# Fitting a nanobody to an Rrf2 family regulator

A binder that covers exposed hydrophobic side chains must also accommodate the charged groups around them, which lose water as the interface closes. This site on an Rrf2 family transcriptional regulator from Gammaproteobacteria poses that problem: its helices and loops present methionine and leucine among acidic and basic residues. All structures and changes in binding described here are computed, not measured.

Target sequence: MQIAKSTDYALRVLIYAFSKQRELVTQQEIADFFDISREHLRKIVHELAKGGFLVTRRGKNGGIALARHASEINVAEVVMLFETKAALIDCDGMACVLSSNCRLRSVFNEADRSFMQTLAKYSLADIVNDSTQRLIFA

Starting nanobody sequence: EVQLVESGGGLVQAGGSLRLFCAASGFTLSDFLVAWLRQAPGKRREWVALISKSGLPVYADSVKDRFTISRDNAKNTVSLQMNSLKPEDTAIYFCARYGSGEPALWGQGTQVTVSS

The predicted pose of the binder on its target:
């Protein structure tokens, strides 16, 4: 099972911005560090800014930074913002149409709750350590 | 005009219960992720609970098993049932909505005070 690329990249952007505390970072340096296309990164930064996770400043001294303290950014919040799928399994037009009590969907909904509840234990501050920061600053 | 308004706060003794409401006007709340956050005196704002568009609830460890977030789409509201309240639950509680291609929107908050 694999999370969407946009979700993965969103978390990486937040990790990078946190590791560069007190500094504005450019989208170009993030794109270079993670090898992400500038077009894709621009969309992710836009969504994070709209969600209140990043602030952006234009101009030659512009860039991005965290909008909230890293301990206030919950991993589950970010994942839910970028994961647009309503359910892990699509019952569209099949067993669910013929059944008012789709057991398969119920089982996967239970799994989804457990997955998200595990992520909810962690803030951005919890997932970044000294090794991560050294790699970014290296 | 779009807005979120919290209600249901107040004073309660430890061990008691309160139910908070987050009411949306000017938009359909079921199109959005909704979160409850709180800020205690002298502390940073912290995340409390989140409910997905489809109704999947998620909770901070400090409130898990005591708080229940739920949607009422007919009333265009999200609620937070708070049971077994403790003095450390004393805070201003805010609701926020996210997603659907719109900027985040925050309410102004409702005070919850839990006396020992």
């Amino acid at each position: 099972m694999q999370i969407a690329k946009s979700t993965d990249y969103a978390l990486r952007v937040l990790i990078y911005a946190f590791s560069k505390q007190r500094e504005l970072v450019t989208q170009q340096e993030i794109a270079d560090f993670f090898d992400i296309s500038r077009e894709h990164l621009r969309k992710i930064v836009h969504e994070l800014a709209k969600g209140g996770f990043l602030v952006t400043r234009r101009g030659k001294n512009g860039g991005i930074a965290l909008a909230r303290h890293a301990s206030e950014i919950n991993v589950a919040e970010v994942v839910m913002l970028f994961e647009t799928k309503a359910a892990l399994i699509d019952c569209d037009g099949m067993a669910c149409v013929l059944s008012s009590n789709c057991r398969l969907r119920s089982v996967f909904n239970e799994a989804d709750r457990s997955f998200m509840q595990t992520l909810a234990k962690y803030s951005l501050a919890d997932i970044v350590n000294d090794s991560t920061q050294r790699l970014i600053f290296a | 005009e779009v807005q979120l308004v919290e209600s249901g706060g107040g004073l309660v003794q430890a061990g008691g219960s309160l139910r908070l409401f987050c009411a949306a006007s000017g938009f359909t709340l079921s199109d959005f992720l909704v979160a409850w956050l709180r800020q205690a005196p002298g502390k940073r704002r912290e995340w409390v609970a989140l409910i997905s568009k489809s109704g999947l609830p998620v909770y901070a460890d400090s409130v898990k098993d005591r708080f229940t977030i739920s949607r009422d789409n007919a009333k265009n509201t999200v609620s937070l049932q708070m049971n077994s309240l403790k003095p450390e639950d004393t805070a201003i509680y805010f609701c926020a909505r996210y997603g659907s291609g719109e900027p985040a929107l925050w309410g102004q908050g409702t005070q919850v005070t839990v006396s020992s």

Numbering runs sequentially along each chain rather than following an antibody scheme. Each trial makes replacements in the incumbent, the best nanobody so far, and is compared with it.

## Trial 1: p.Tyr59His, p.Gly101Leu and p.Pro103Ile

The backbones of binder Tyr59, in CDR2, and Gly101, in CDR3, hydrogen-bond to target Gln117 and Lys50, respectively. Neighbouring Pro103 also rests on Lys50. The variant complex is predicted to hold together far less tightly than the incumbent's. No reliable pose emerges. Losing both a flexible glycine and a rigid proline may reshape CDR3, but the three effects cannot be separated.

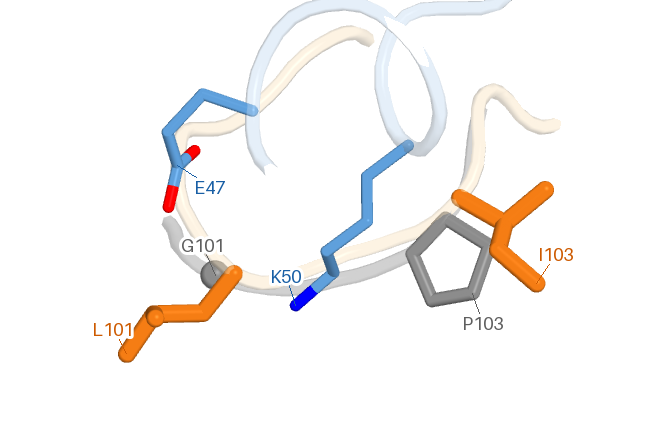
Binder p.Gly101Leu and p.Pro103Ile near target Glu47 and Lys50, with old side chains gray, new ones orange and target residues blue. These views use one predicted model apiece and draw its polar contacts as dashes; the text goes by what most predictions agree on, which may be fewer bonds.

## Trial 2: p.Leu50Ala

Binder Leu50, in CDR2, packs against target Met80. The variant's predicted affinity comes out about even, and the incumbent stays. Alanine still reaches Met80, although binder Ser52 loses that contact and Leu56 loses both Met80 and Asp112. The full leucine side chain appears dispensable here.

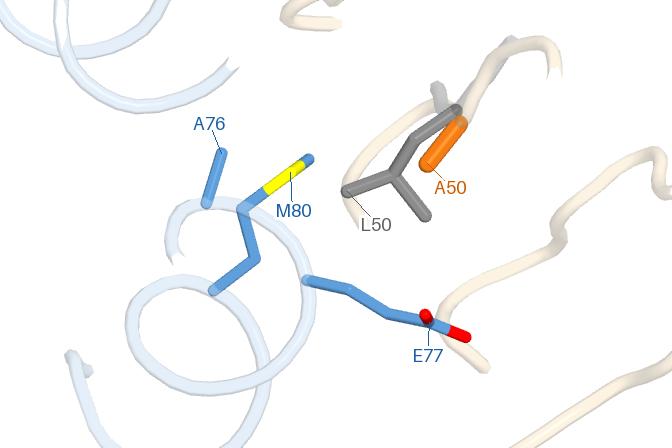
Binder p.Leu50Ala beside target Ala76, Glu77 and Met80.

## Trial 3: p.Leu50Phe, p.Ser52Glu and p.Gly99Arg

Binder Leu50 and Ser52 both lie against target Met80, while Gly99, in CDR3, grazes target Leu81. The variant is predicted to bind far worse. Its placement is uncertain. A carboxylate pressed against methionine could be costly, though this combination isolates no cause.

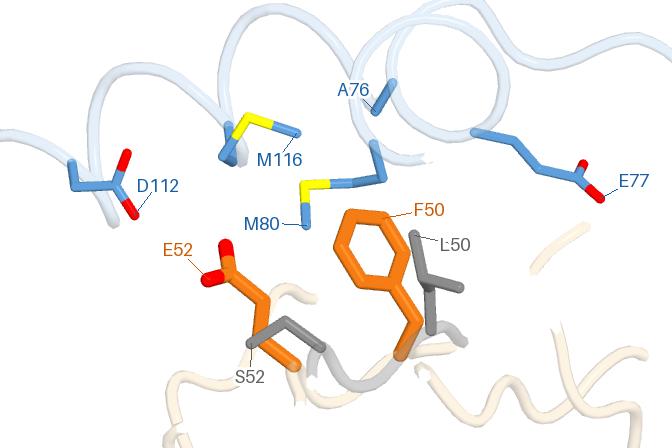
Binder p.Leu50Phe and p.Ser52Glu near target Glu77, Met80 and Met116.

## Trial 4: p.Leu50Val, p.Leu56Tyr and p.Gly99Leu

Binder Leu50 touches target Met80, and Gly99 skims Leu81. Leu56, in CDR2, spans target Met80, Asp112, Arg113 and Met116. These replacements leave a much weaker predicted binder, with no dependable pose. A rigid ring may fit poorly at 56, but either accompanying change could be responsible.

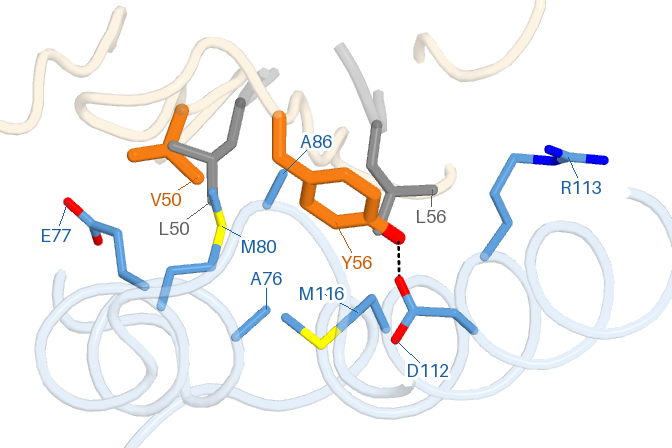
Binder p.Leu56Tyr and p.Leu50Val around target Met80, Asp112, Arg113 and Met116.

## Trial 5: p.Ser52Thr

Binder Ser52 sets its small side chain against target Met80. The modelled complex binds far less tightly with threonine, and its geometry cannot be trusted. Threonine keeps the hydroxyl and adds only a methyl group, suggesting little room for branching or bulk.

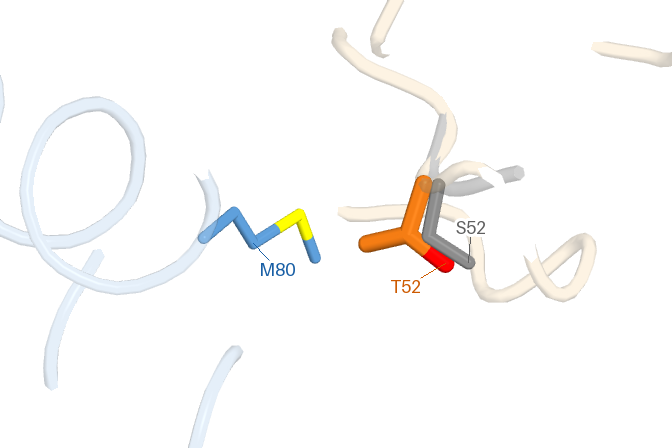
Binder p.Ser52Thr beside target Met80, with the variant superimposed on the earlier design's pose.

## Trial 6: p.Pro103Asn

Binder Pro103, in CDR3, packs on target Lys50. The variant's predicted affinity comes out ahead, making it the incumbent. Asn103 only brushes Lys50, while binder Leu50 gains contact with target Glu77. Releasing proline's backbone constraint may let the nanobody settle differently; asparagine's own contacts do not explain the gain.

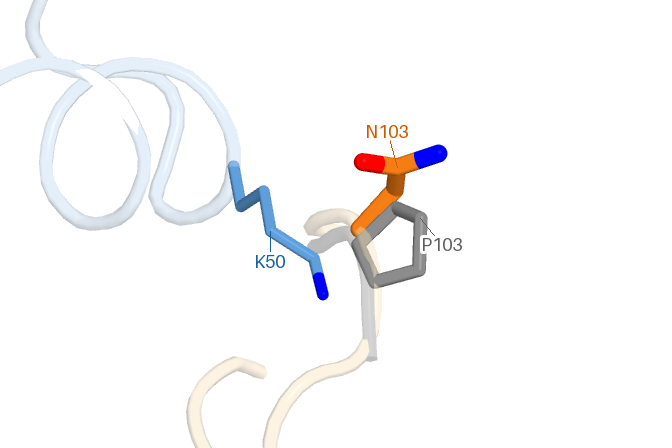
Binder p.Pro103Asn beside target Lys50.

## Trial 7: p.Val58Phe

Binder Val58, in CDR2, nestles among target Met80, Met116, Gln117 and Ala120. The variant is predicted to bind far worse, and no convincing pose is found. Both side chains are hydrophobic, so shape is the likelier problem: a space suited to valine may not admit a ring.

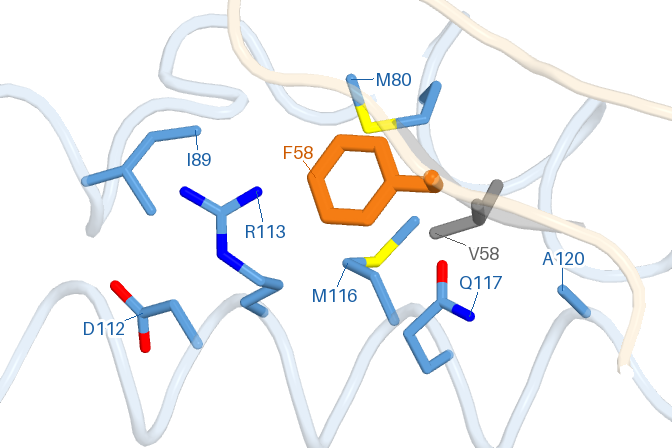
Binder p.Val58Phe among target Met80, Met116, Gln117 and Ala120.

## Trial 8: p.Ala104Val

Binder Ala104, in CDR3, makes a backbone-to-backbone hydrogen bond with target Lys50 and packs on Gly51. The replacement leaves a stronger predicted binder and is carried forward. Valine keeps both interactions. It may cover the glycine more fully or favor an extended backbone, apparently outweighing a new approach of like charges between binder Arg45 and target Arg68.

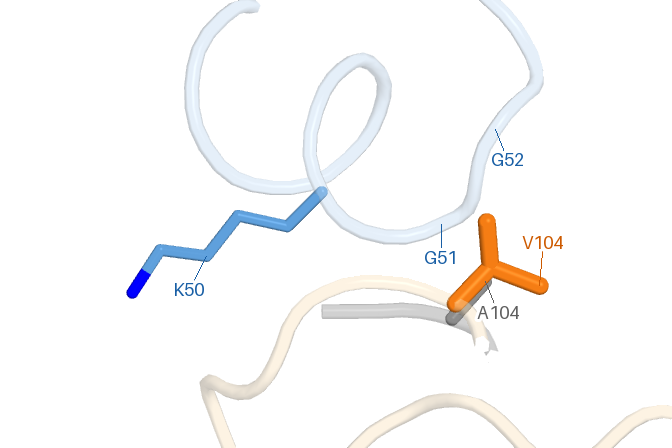
Binder p.Ala104Val beside target Lys50, Gly51 and Gly52.

## Trial 9: p.Ser52Tyr

Binder Ser52 still sits against target Met80. The variant complex is predicted to be far less tight than the incumbent's. It has no reliable pose. As with threonine, retaining a hydroxyl is insufficient, and crowding would account for both results.

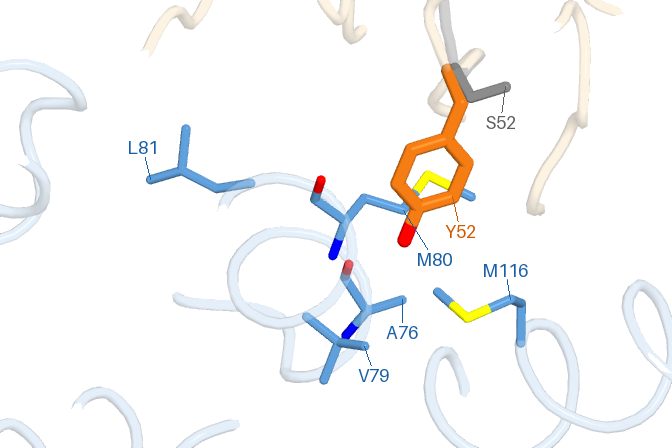
Binder p.Ser52Tyr near target Met80, Leu81 and Met116, with the variant overlaid on the earlier design's pose.

## Trial 10: p.Leu33Met, p.Leu56Met and p.Gly99Arg

Binder Leu33, in CDR1, packs on target Met80 and Leu81. Leu56 touches Met80, Arg113 and Met116, and Gly99 grazes Leu81. The variant comes out ahead in predicted affinity, and all three replacements enter the incumbent.

Met33 now also reaches target Glu77, which binder Trp47 releases. Met56 exchanges Met80 for Asp112, while Arg99 still only skims Leu81. Binder Ser100 and the Gly101 backbone gain hydrogen bonds to target Glu47. Flexible methionines may fit this uneven surface, and arginine may reposition CDR3, but none can be credited alone.

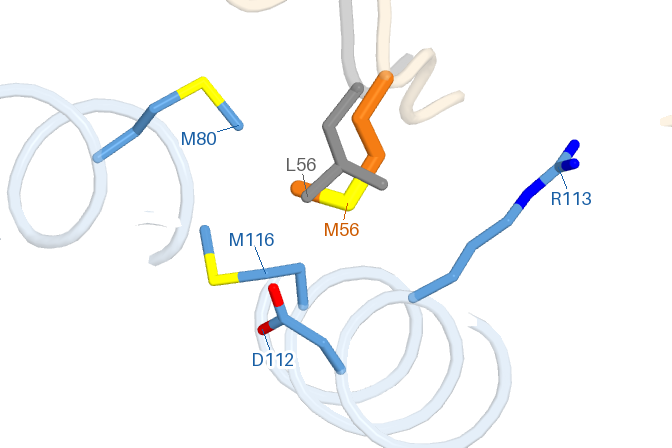
Binder p.Leu56Met near target Met80, Asp112, Arg113 and Met116.

## Trial 11: p.Leu50Phe, p.Tyr59Arg and p.Ser100Phe

Binder Leu50 packs on target Glu77 and Met80, the Tyr59 backbone bonds to Gln117, and Ser100, in CDR3, hydrogen-bonds to Glu47. The variant is predicted to bind worse and is set aside.

Phe50 additionally reaches target Ala76, Arg59 keeps the backbone bond, and Phe100 trades its hydrogen bond for packing on Glu47, Phe82 and Thr84. Elsewhere, binder Met33 loses target Leu81, Leu37 loses Glu72, and Arg45 moves away from Arg68. The added bulk may gain local contact by unseating other parts of the interface.

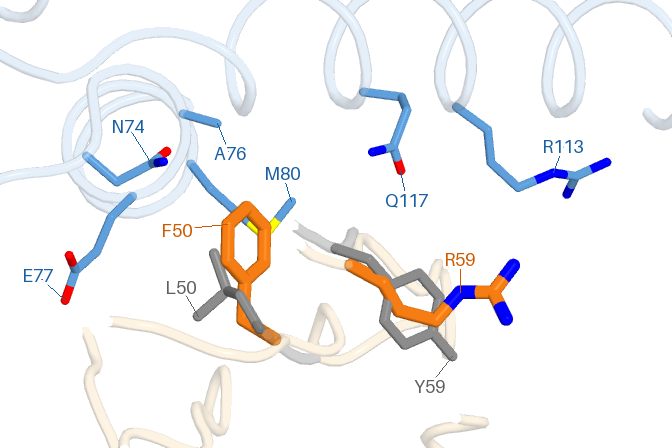
Binder p.Leu50Phe and p.Tyr59Arg near target Ala76, Glu77, Met80 and Gln117.

## Trial 12: p.Leu50Tyr, p.Val58Ile and p.Ser100Asp

Binder Leu50 contacts target Glu77 and Met80, Val58 contacts Met116, Gln117 and Ala120, and Ser100 bonds to Glu47. The replacements leave a far weaker predicted binder whose position is unresolved. Aspartate could repel Glu47, and the larger residues could crowd the helices; their contributions remain entangled.

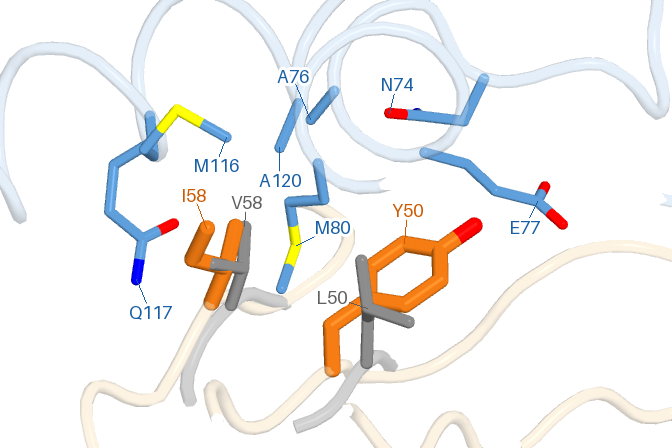
Binder p.Val58Ile and p.Leu50Tyr near target Glu77, Met80, Met116 and Ala120.

## Trial 13: p.Ser100Ile

Binder Ser100 offers a hydrogen bond to target Glu47. The variant complex is predicted to bind about as tightly as the incumbent's, so serine stays. Ile100 instead packs on target Glu47, Leu81 and Phe82. Hydrophobic contact plausibly compensates for the lost bond.

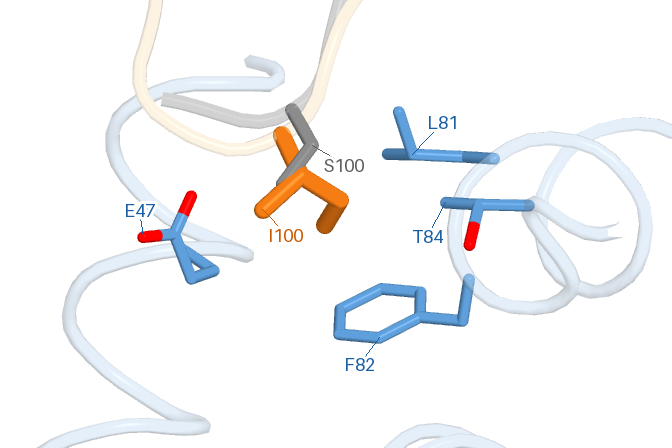
Binder p.Ser100Ile among target Glu47, Leu81, Phe82 and Thr84.

## Trial 14: p.Ser52Pro, p.Val58Pro and p.Tyr98Phe

Binder Ser52 touches target Met80, and Val58 touches Met116, Gln117 and Ala120. Tyr98, in CDR3, packs on target Phe53 and hydrogen-bonds to Arg68 and Glu77. The variant's predicted affinity falls far behind, with no trustworthy pose. The prolines may distort CDR2, and phenylalanine lacks the bonding hydroxyl; either could contribute.

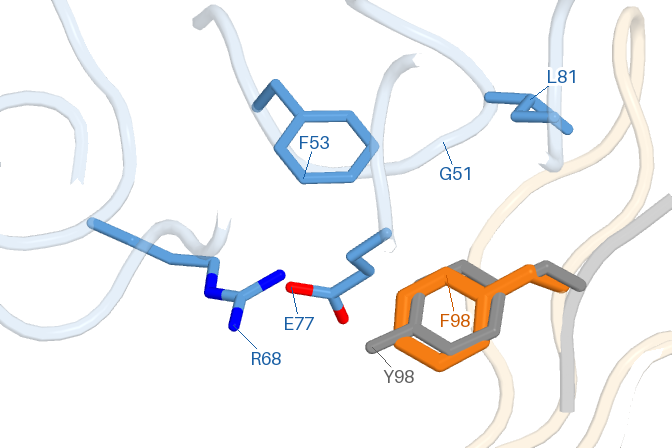
Binder p.Tyr98Phe near target Phe53, Arg68 and Glu77, with the variant placed on the earlier design's pose.

## Trial 15: p.Tyr59His, p.Tyr98Lys and p.Arg99Lys

The binder's Tyr59 backbone bonds to target Gln117, Tyr98 engages Phe53, Arg68 and Glu77, and Arg99 brushes Leu81. The variant is predicted to bind far worse.

His59 and Lys99 preserve their predecessors' contacts. Lys98 forms a salt bridge with Glu77, but loses Phe53 and brings positive charge near Arg68. Binder Asp61 gains target Lys121, while Leu37 and Arg45 lose Glu72, and Arg45 leaves Arg68. Position 98 is the likeliest cause, though not isolated: a hydroxyl can serve both an acid and a base, whereas lysine complements only the acid.

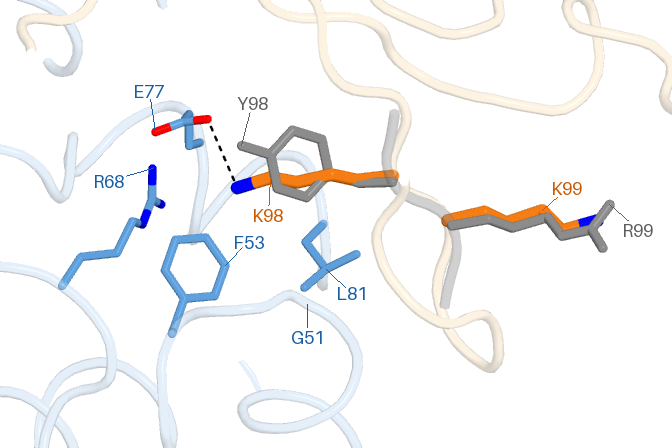
Binder p.Tyr98Lys and p.Arg99Lys near target Phe53, Arg68, Glu77 and Leu81.

## The resulting design

The best design is the incumbent from trial 10, carrying p.Leu33Met, p.Leu56Met, p.Gly99Arg, p.Pro103Asn and p.Ala104Val. It is predicted to bind far better than the starting nanobody, with a confidently modelled interface.

Final nanobody sequence: EVQLVESGGGLVQAGGSLRLFCAASGFTLSDFMVAWLRQAPGKRREWVALISKSGMPVYADSVKDRFTISRDNAKNTVSLQMNSLKPEDTAIYFCARYRSGENVLWGQGTQVTVSS

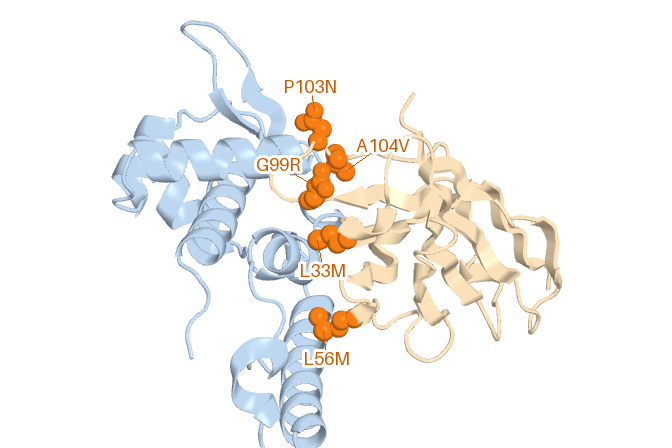
The whole final complex, with the target pale blue, the binder pale orange and side chains that differ from the start as orange spheres.

## What this target asks of a binder

The predictions favor closely fitted side chains over target Met80, Leu81, Met116 and Ala120. Binder Ser52 should stay small and Val58 compact, while position 50 accepts leucine or alanine. Methionines at 33 and 56 are favored as a set with Arg99.

Around this patch, the models favor binder Tyr98 between target Arg68 and Glu77, and backbone hydrogen bonds from binder positions 59, 101 and 104 to target Gln117, Glu47 and Lys50, respectively. Asparagine is preferred to proline at 103 and valine to alanine at 104, while 100 accepts serine or isoleucine. The binder's framework adds support, with Arg44 on target His69, Arg45 forming a salt bridge to Glu72, and Trp47 on Asn74 and Ala120.

The clearest changes to avoid are enlarging binder position 52 and placing a bulky aromatic ring at 58. Rings at 50 or 56, prolines in CDR2, an acid at 100 and the loss of Tyr98 also accompany weaker predicted binding, but only in combinations, so those warnings are less certain.